Tuning a helical minibinder against a bacterial DUF4440 protein

The starting design is an 86-residue minibinder with three helices, all of which reach its target, a bacterial DUF4440 domain-containing protein.

Target sequence: MTPATIPQGFRDTNRIFEEEVVGKGDFAALARVYTNDATILPPGAGMITGLAPIQEFWKQAAVALGVKSLLLHSLSVEVLGDTAYEIGRAEIVTAGDPMNVKYVVVWKHDGASWKWHVDIWNAAS

Starting binder: SETYLDKRLKEMSIDEIIEMMKEQQKSMKEVIKRLAKLIKEAKKLGDGEGGEAVKSDIKFQAQMLKSMKAFFGMLEEELEEKLKNQ

This is the structural model for those sequences.
Amino acid sequence: MTPATIPQGFRDTNRIFEEEVVGKGDFAALARVYTNDATILPPGAGMITGLAPIQEFWKQAAVALGVKSLLLHSLSVEVLGDTAYEIGRAEIVTAGDPMNVKYVVVWKHDGASWKWHVDIWNAAS
Amino acid sequence: SETYLDKRLKEMSIDEIIEMMKEQQKSMKEVIKRLAKLIKEAKKLGDGEGGEAVKSDIKFQAQMLKSMKAFFGMLEEELEEKLKNQ
């Protein structure tokens, strides 16, 4: 089955994460991905709130796992005004075996772009 | 293909590689602690409700540990190569 097509504004933000953050190691680009007061809920760790600690989290995680690339596959997006939720899967290529997660992202539109406001993921199966 | 981390690894000094190896060991110890707790929890739940979720978490943490060990191996190889060239 091919990935579902999502609106361009959501695809644009997901591409920044895939290509600039992960692909180029540009973790400052997370400011264009997450809202300033975003929260992430990583598996096996406590909740992390705020752009700066989220940037630090991804920087440390990408190095620790030897992340080579990450591909987001959006399965659905439901838009509710200036808020949306997305269900998806991600494939993570690491120094070891590939890892697969499923995720939910709550999005907010900040007047200029759609950004990740809440991000939770865990093992795909 | 060549990743940002592959390029950075080649550019790192011996001291930077050693420091990264220390941080990696610390991170791996934390995952091992998490695994120990999850395994204990899985024994309590058995095949009952919640048990499959805990087993899935164990598998995921084990995959993370394998990836961390693989990257640690890459650090070791680069350290050895740099030491030969001193």

The binder's helices gather around target residues Val63 to Gly66, where a helix ends in a loop. Binder helix 3 also runs along the neighboring strands, setting Phe60 against target Pro43, Met99, Val101 and Ala123. All structures here are modelled, and every verdict on binding comes from a computed assessment of the interface rather than a measurement. Each design is compared with the template, meaning the best design so far.

The first swap is M68T in helix 3, where the methionine rests against target Ala64. It comes out far behind in the prediction, and no reliable placement of the binder emerges. Threonine is shorter, branched and less comfortable in a helix, so it may undermine the packing that supports this face.

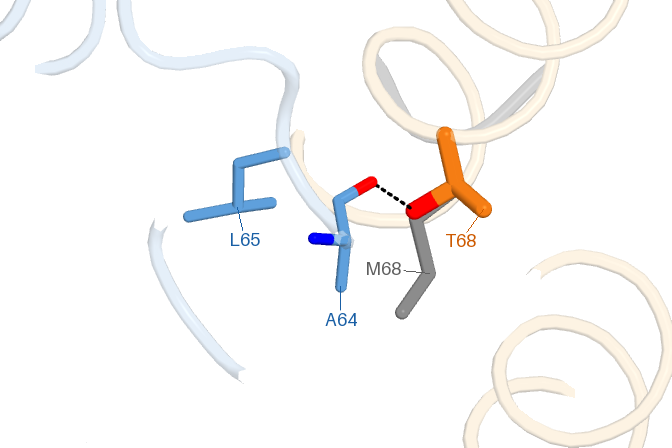
M68T beside target Ala64 and Leu65, with the old side chain in gray, the new one in orange and target residues in blue. These views use one predicted model apiece and draw its polar contacts as dashes; the text counts only contacts that most of the models share.

L5F replaces a helix 1 leucine that touches target Val63 and Gly66. A weaker binder is expected. The phenylalanine keeps only Gly66, suggesting that a rigid ring fits this helix end less well.

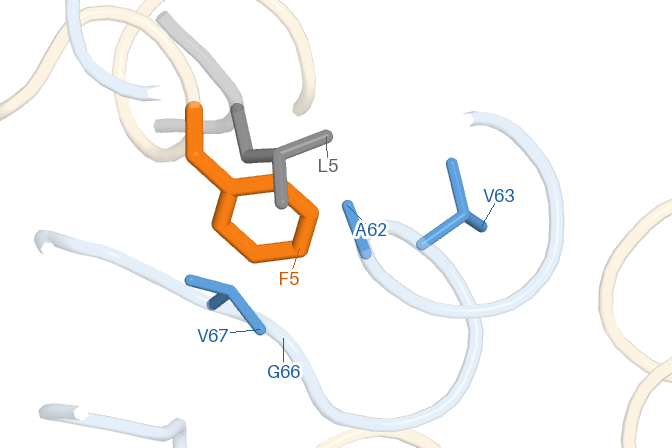
L5F with target Ala62, Val63, Gly66 and Val67.

K7R changes a helix 1 lysine with no consistent target partner. The prediction hardly moves. Arginine preserves the charge and finds no partner either.

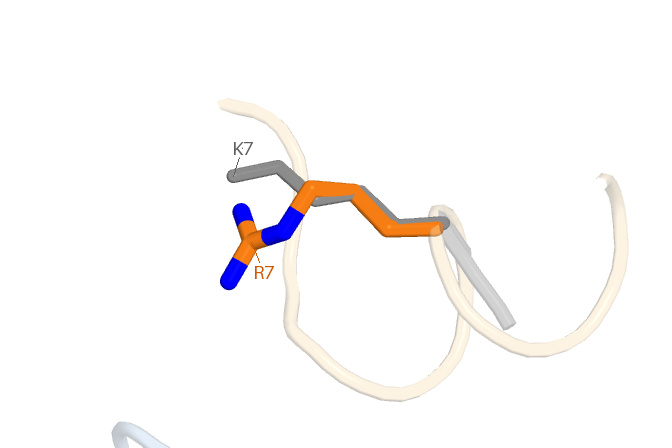
K7R, with no target residue near enough to show.

In helix 3, Q61M replaces a glutamine that grazes target Pro43 and Gly44. It comes out about level in the prediction, so the template stays. Methionine only brushes Gly44, and binder Ser56 loses its hydrogen bond to the target Ser125 backbone at no evident net cost.

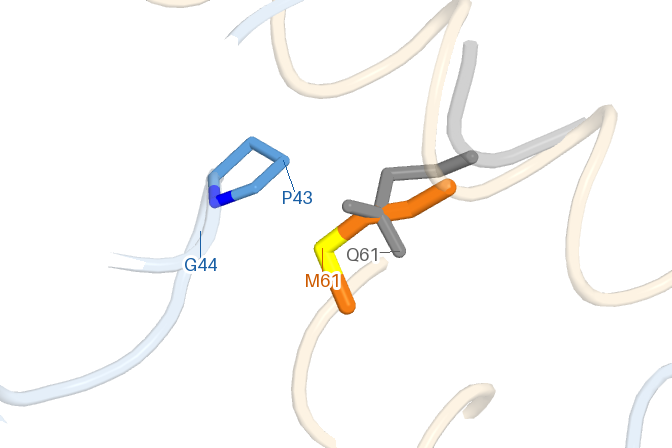
Q61M near target Pro43 and Gly44.

M20Q/F71A changes a helix 2 methionine lying on target Val63 and a helix 3 phenylalanine lying on target Val63 and Gly66. The pair comes out ahead in the prediction and becomes the template. Gln20 keeps the Val63 contact, while Ala71 only skims the surface. Binder Tyr4 trades target Lys24 for Phe27 and Lys59, and binder Thr3 gains target Val67, although binder Leu5 and Met68 lose target Gly66 and Ala64, respectively. Removing the ring may let the binder settle differently, but neither swap is tested alone.

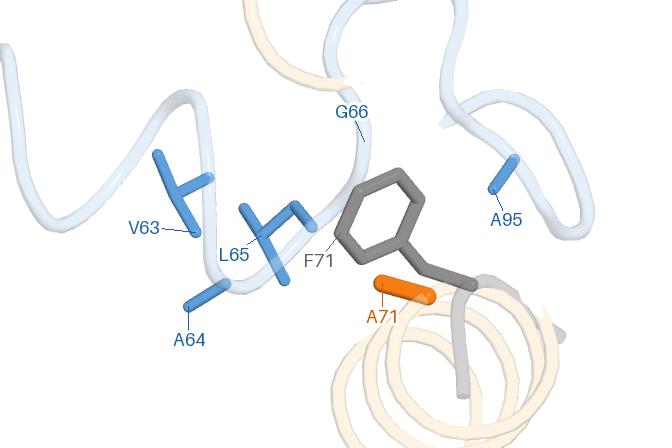
F71A among target Val63 to Gly66 and Ala95.

S67Y enlarges a helix 3 serine that sits against target Leu65 and hydrogen-bonds to target Thr94. This is expected to be a much weaker binder. Tyrosine reaches target Thr94, Asp97 and Met99 and bonds to the Pro98 backbone, but the original hydrogen bond goes and the binder shifts, undoing the recent gains at its Thr3 and Tyr4. The site probably has room only for a small side chain.

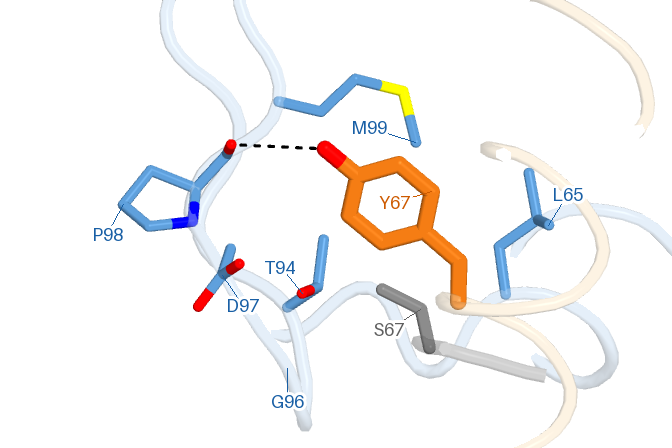
S67Y with target Leu65, Thr94, Asp97, Pro98 and Met99.

Q20A/A71L trims the glutamine on target Val63 and enlarges the alanine that skims target Val63 to Gly66 and Ala95. The prediction puts it far behind. Ala20 loses touch with the target, Leu71 meets target Gly66, and binder Tyr4 leaves target Phe27 and Lys59 for Lys24. That resembles the starting arrangement, so bulk at position 71 may be responsible, though the loss at position 20 could matter too.

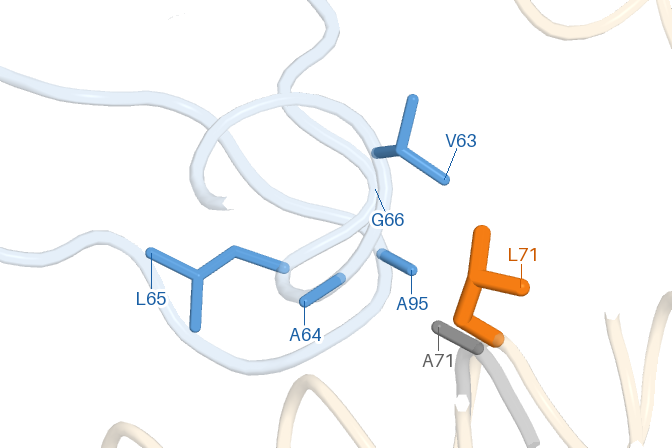
A71L beside target Val63 to Gly66 and Ala95.

Q24L alters a helix 2 glutamine that lies against target Ala64 and hydrogen-bonds to its backbone. The design comes out behind in the prediction. Leucine still touches Ala64, but its side chain cannot make a hydrogen bond, which likely outweighs a new contact between binder Met68 and target Leu65.

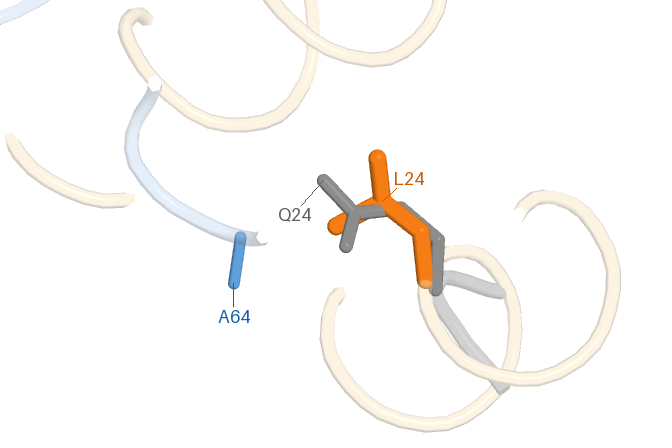
Q24L next to target Ala64.

T3S removes a methyl group in the binder's opening loop, where threonine contacts target Gly66, Val67 and Lys68. A stronger binder is expected, and this becomes the template. Serine retains only Lys68, so the contacts do not explain the gain.

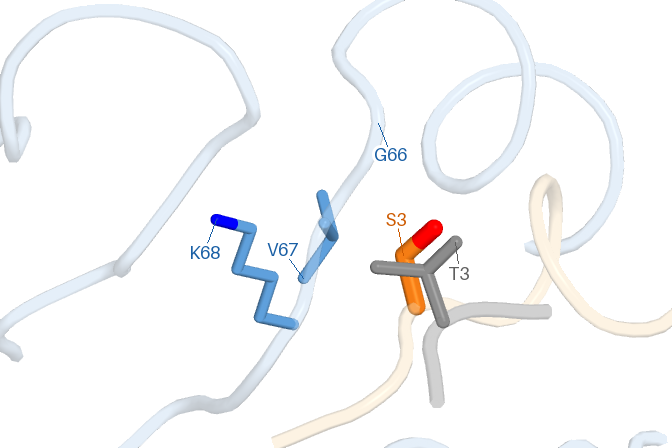
T3S alongside target Gly66, Val67 and Lys68.

Y4K replaces the helix 1 tyrosine nestled among target Gly25, Phe27, Lys59, Ala62 and Val63. It falls far behind in the prediction. Lysine touches only target Lys24, binder Ser3 loses target Lys68, and binder Lys7 loses a hydrogen bond it now makes in the template to the target Gly23 backbone. A flexible, charged chain presumably cannot fill the space the broad ring covers.

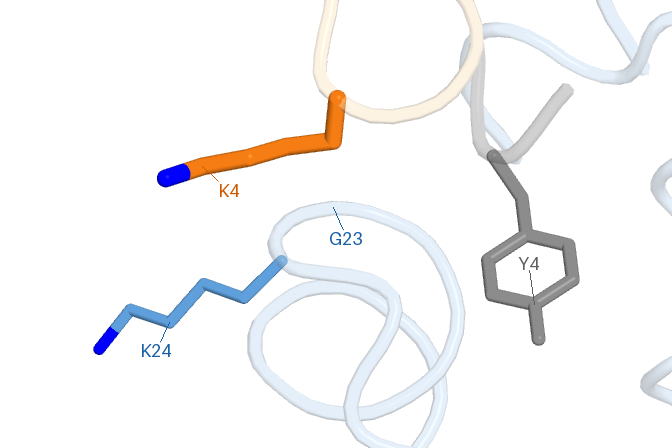
Y4K near target Gly23 and Lys24, with the old binder overlaid on the new pose.

F72Y adds a hydroxyl to a helix 3 ring that has no lasting contact with the target. Predicted binding is essentially unchanged. The tyrosine also stays out of the interface and is not kept.

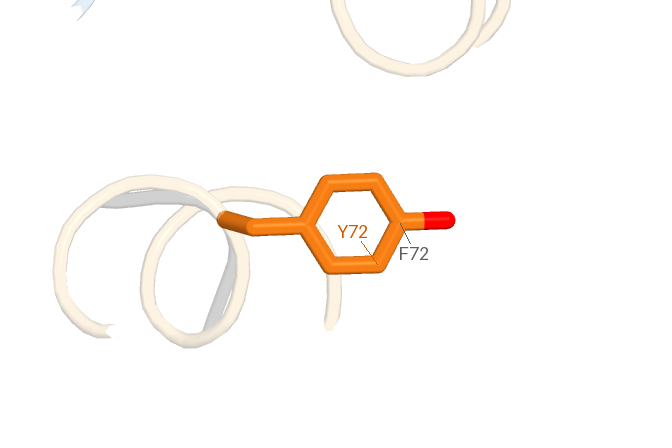
F72Y, with no target residue within drawing range.

L5F/Q63S changes the leucine, now only brushing target Val63, and a helix 3 glutamine resting on target Met99. Together they come out behind in the prediction. Phe5 contacts target Val63 and Gly66, and binder Asp6 gains a salt bridge to target Lys68. However, Ser63 scarcely reaches Met99 and binder Lys7 loses its hydrogen bond. Either swap could carry the cost.

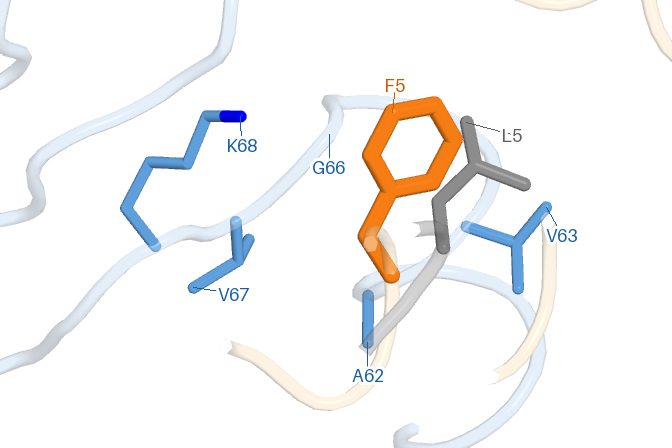
L5F in the double swap, with target Val63, Gly66 and Lys68.

L5F alone replaces that same lightly touching leucine while leaving binder Gln63 in place. It is expected to bind more weakly than the template. The ring's contacts and the salt bridge reappear, but binder Lys7 loses its bond to target Gly23 and binder Tyr4 loses target Ala62. The ring is enough to hurt, perhaps because its bulk disturbs how helix 1 sits.

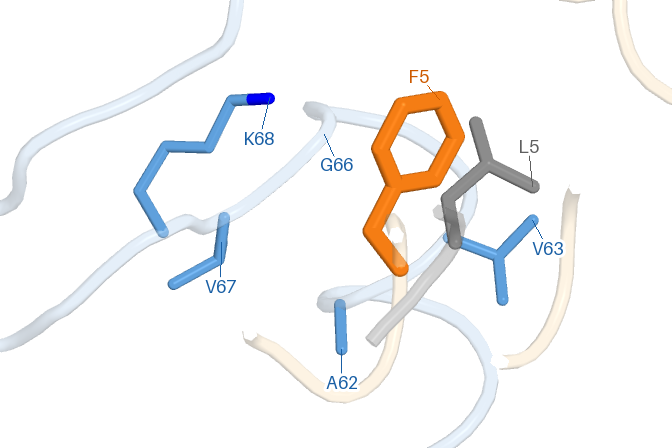
L5F alone, with target Ala62, Val63, Gly66 and Lys68.

I17L swaps a helix 2 isoleucine that does not engage the target. The prediction is roughly a tie, and the template stays. Leucine is similarly hydrophobic and equally uninvolved.

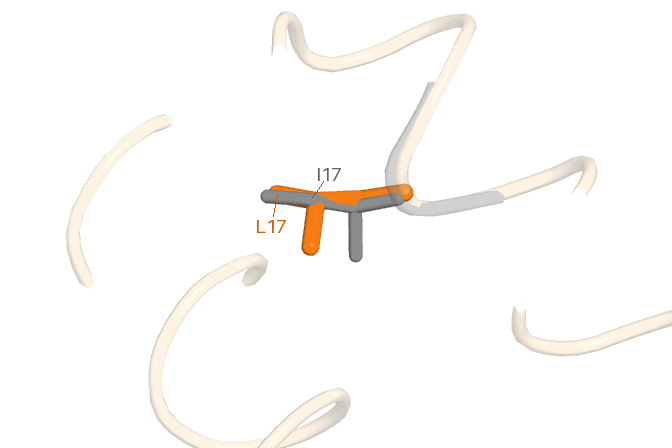
I17L, with no target residue close enough to appear.

K7R returns, this time with the lysine hydrogen-bonded to the target Gly23 backbone. Expected binding is about the same, so lysine is retained. Arginine preserves the bond and adds contact with target Lys24, suggesting that either long, basic side chain can serve.

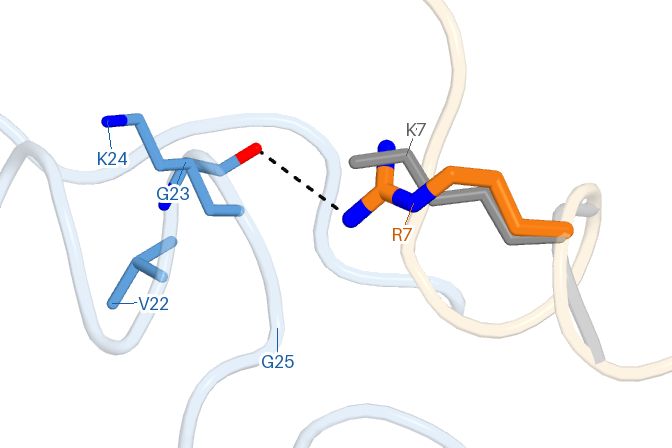
K7R beside target Val22, Gly23, Lys24 and Gly25.

L75M changes a helix 3 leucine with no regular target contact. It comes out ahead in the prediction and becomes the template. Methionine just grazes target Val63. Its flexibility may ease local packing, but so faint a contact leaves the reason uncertain.

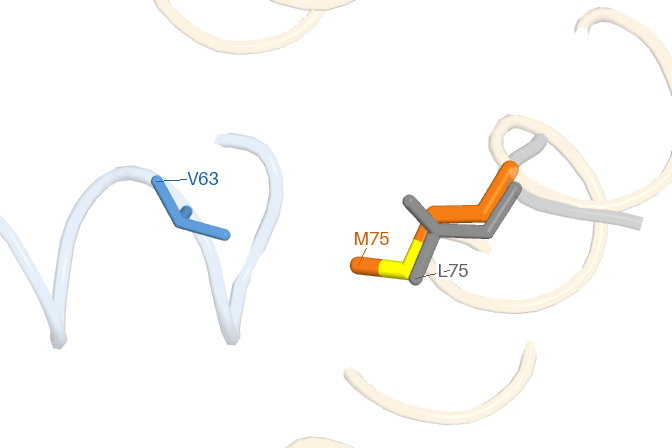
L75M near target Val63.

F60W enlarges the helix 3 ring lying on target Pro43, Met99, Val101 and Ala123. The design draws about level in the prediction and is not carried forward. Tryptophan touches the same residues, so phenylalanine seems to cover this hydrophobic patch adequately.

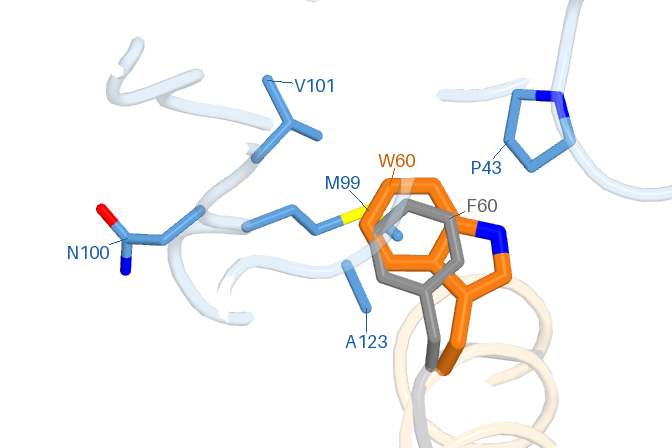
F60W against target Pro43, Met99, Val101 and Ala123.

Q24R replaces the glutamine that touches target Ala64 and bonds to its backbone. The prediction is for a weaker binder. Arginine stays against Ala64 but hydrogen-bonds to target Gln60 instead, and binder Tyr4 loses target Ala62. Both replacements at position 24 give up the backbone bond, which suggests that this particular bond matters.

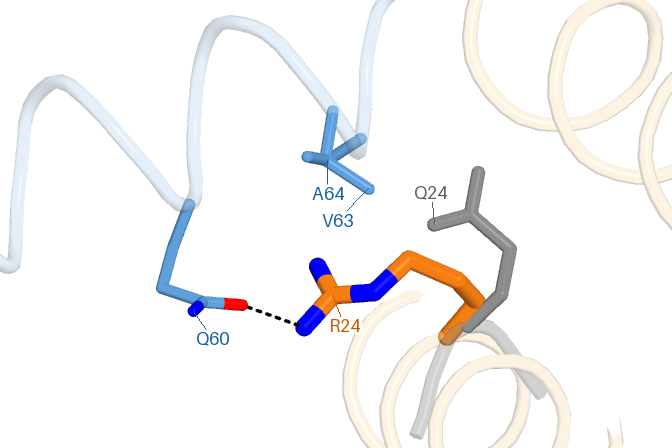
Q24R with target Gln60, Val63 and Ala64.

The best design overall carries T3S/M20Q/F71A/L75M. Its interface is modelled with confidence, and it is expected to be a much stronger binder than the starting design.

Final binder: SESYLDKRLKEMSIDEIIEQMKEQQKSMKEVIKRLAKLIKEAKKLGDGEGGEAVKSDIKFQAQMLKSMKAAFGMMEEELEEKLKNQ

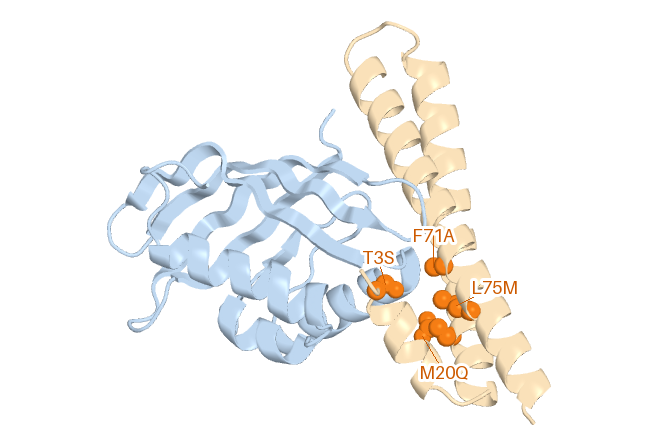
The whole final complex, with the target in pale blue, the binder in pale orange and side chains that differ from the start as orange spheres.

Against this target, the predictions favor two aromatic anchors: binder Tyr4 among target Phe27, Lys59, Ala62 and Val63, and phenylalanine or tryptophan at binder position 60 on the patch around target Met99 and Val101. They also favor well-placed polar groups, with binder Gln24 bonding to the target Ala64 backbone and a small Ser67 bonding to target Thr94. Binder Lys66 adds a salt bridge to target Asp97, though no swap tests it.

Around the target's helix end and the stretch just after it, the preferred binder has serine at 3, leucine at 5, methionine at 68 and 75, and glutamine at 20 paired with alanine at 71. The predictions argue against rings at 5 or 67, lysine at 4, threonine at 68, leucine or arginine at 24, and alanine at 20 combined with leucine at 71. Extra contacts from a bigger side chain tend not to pay here when they displace existing hydrogen bonds or unseat binder Tyr4.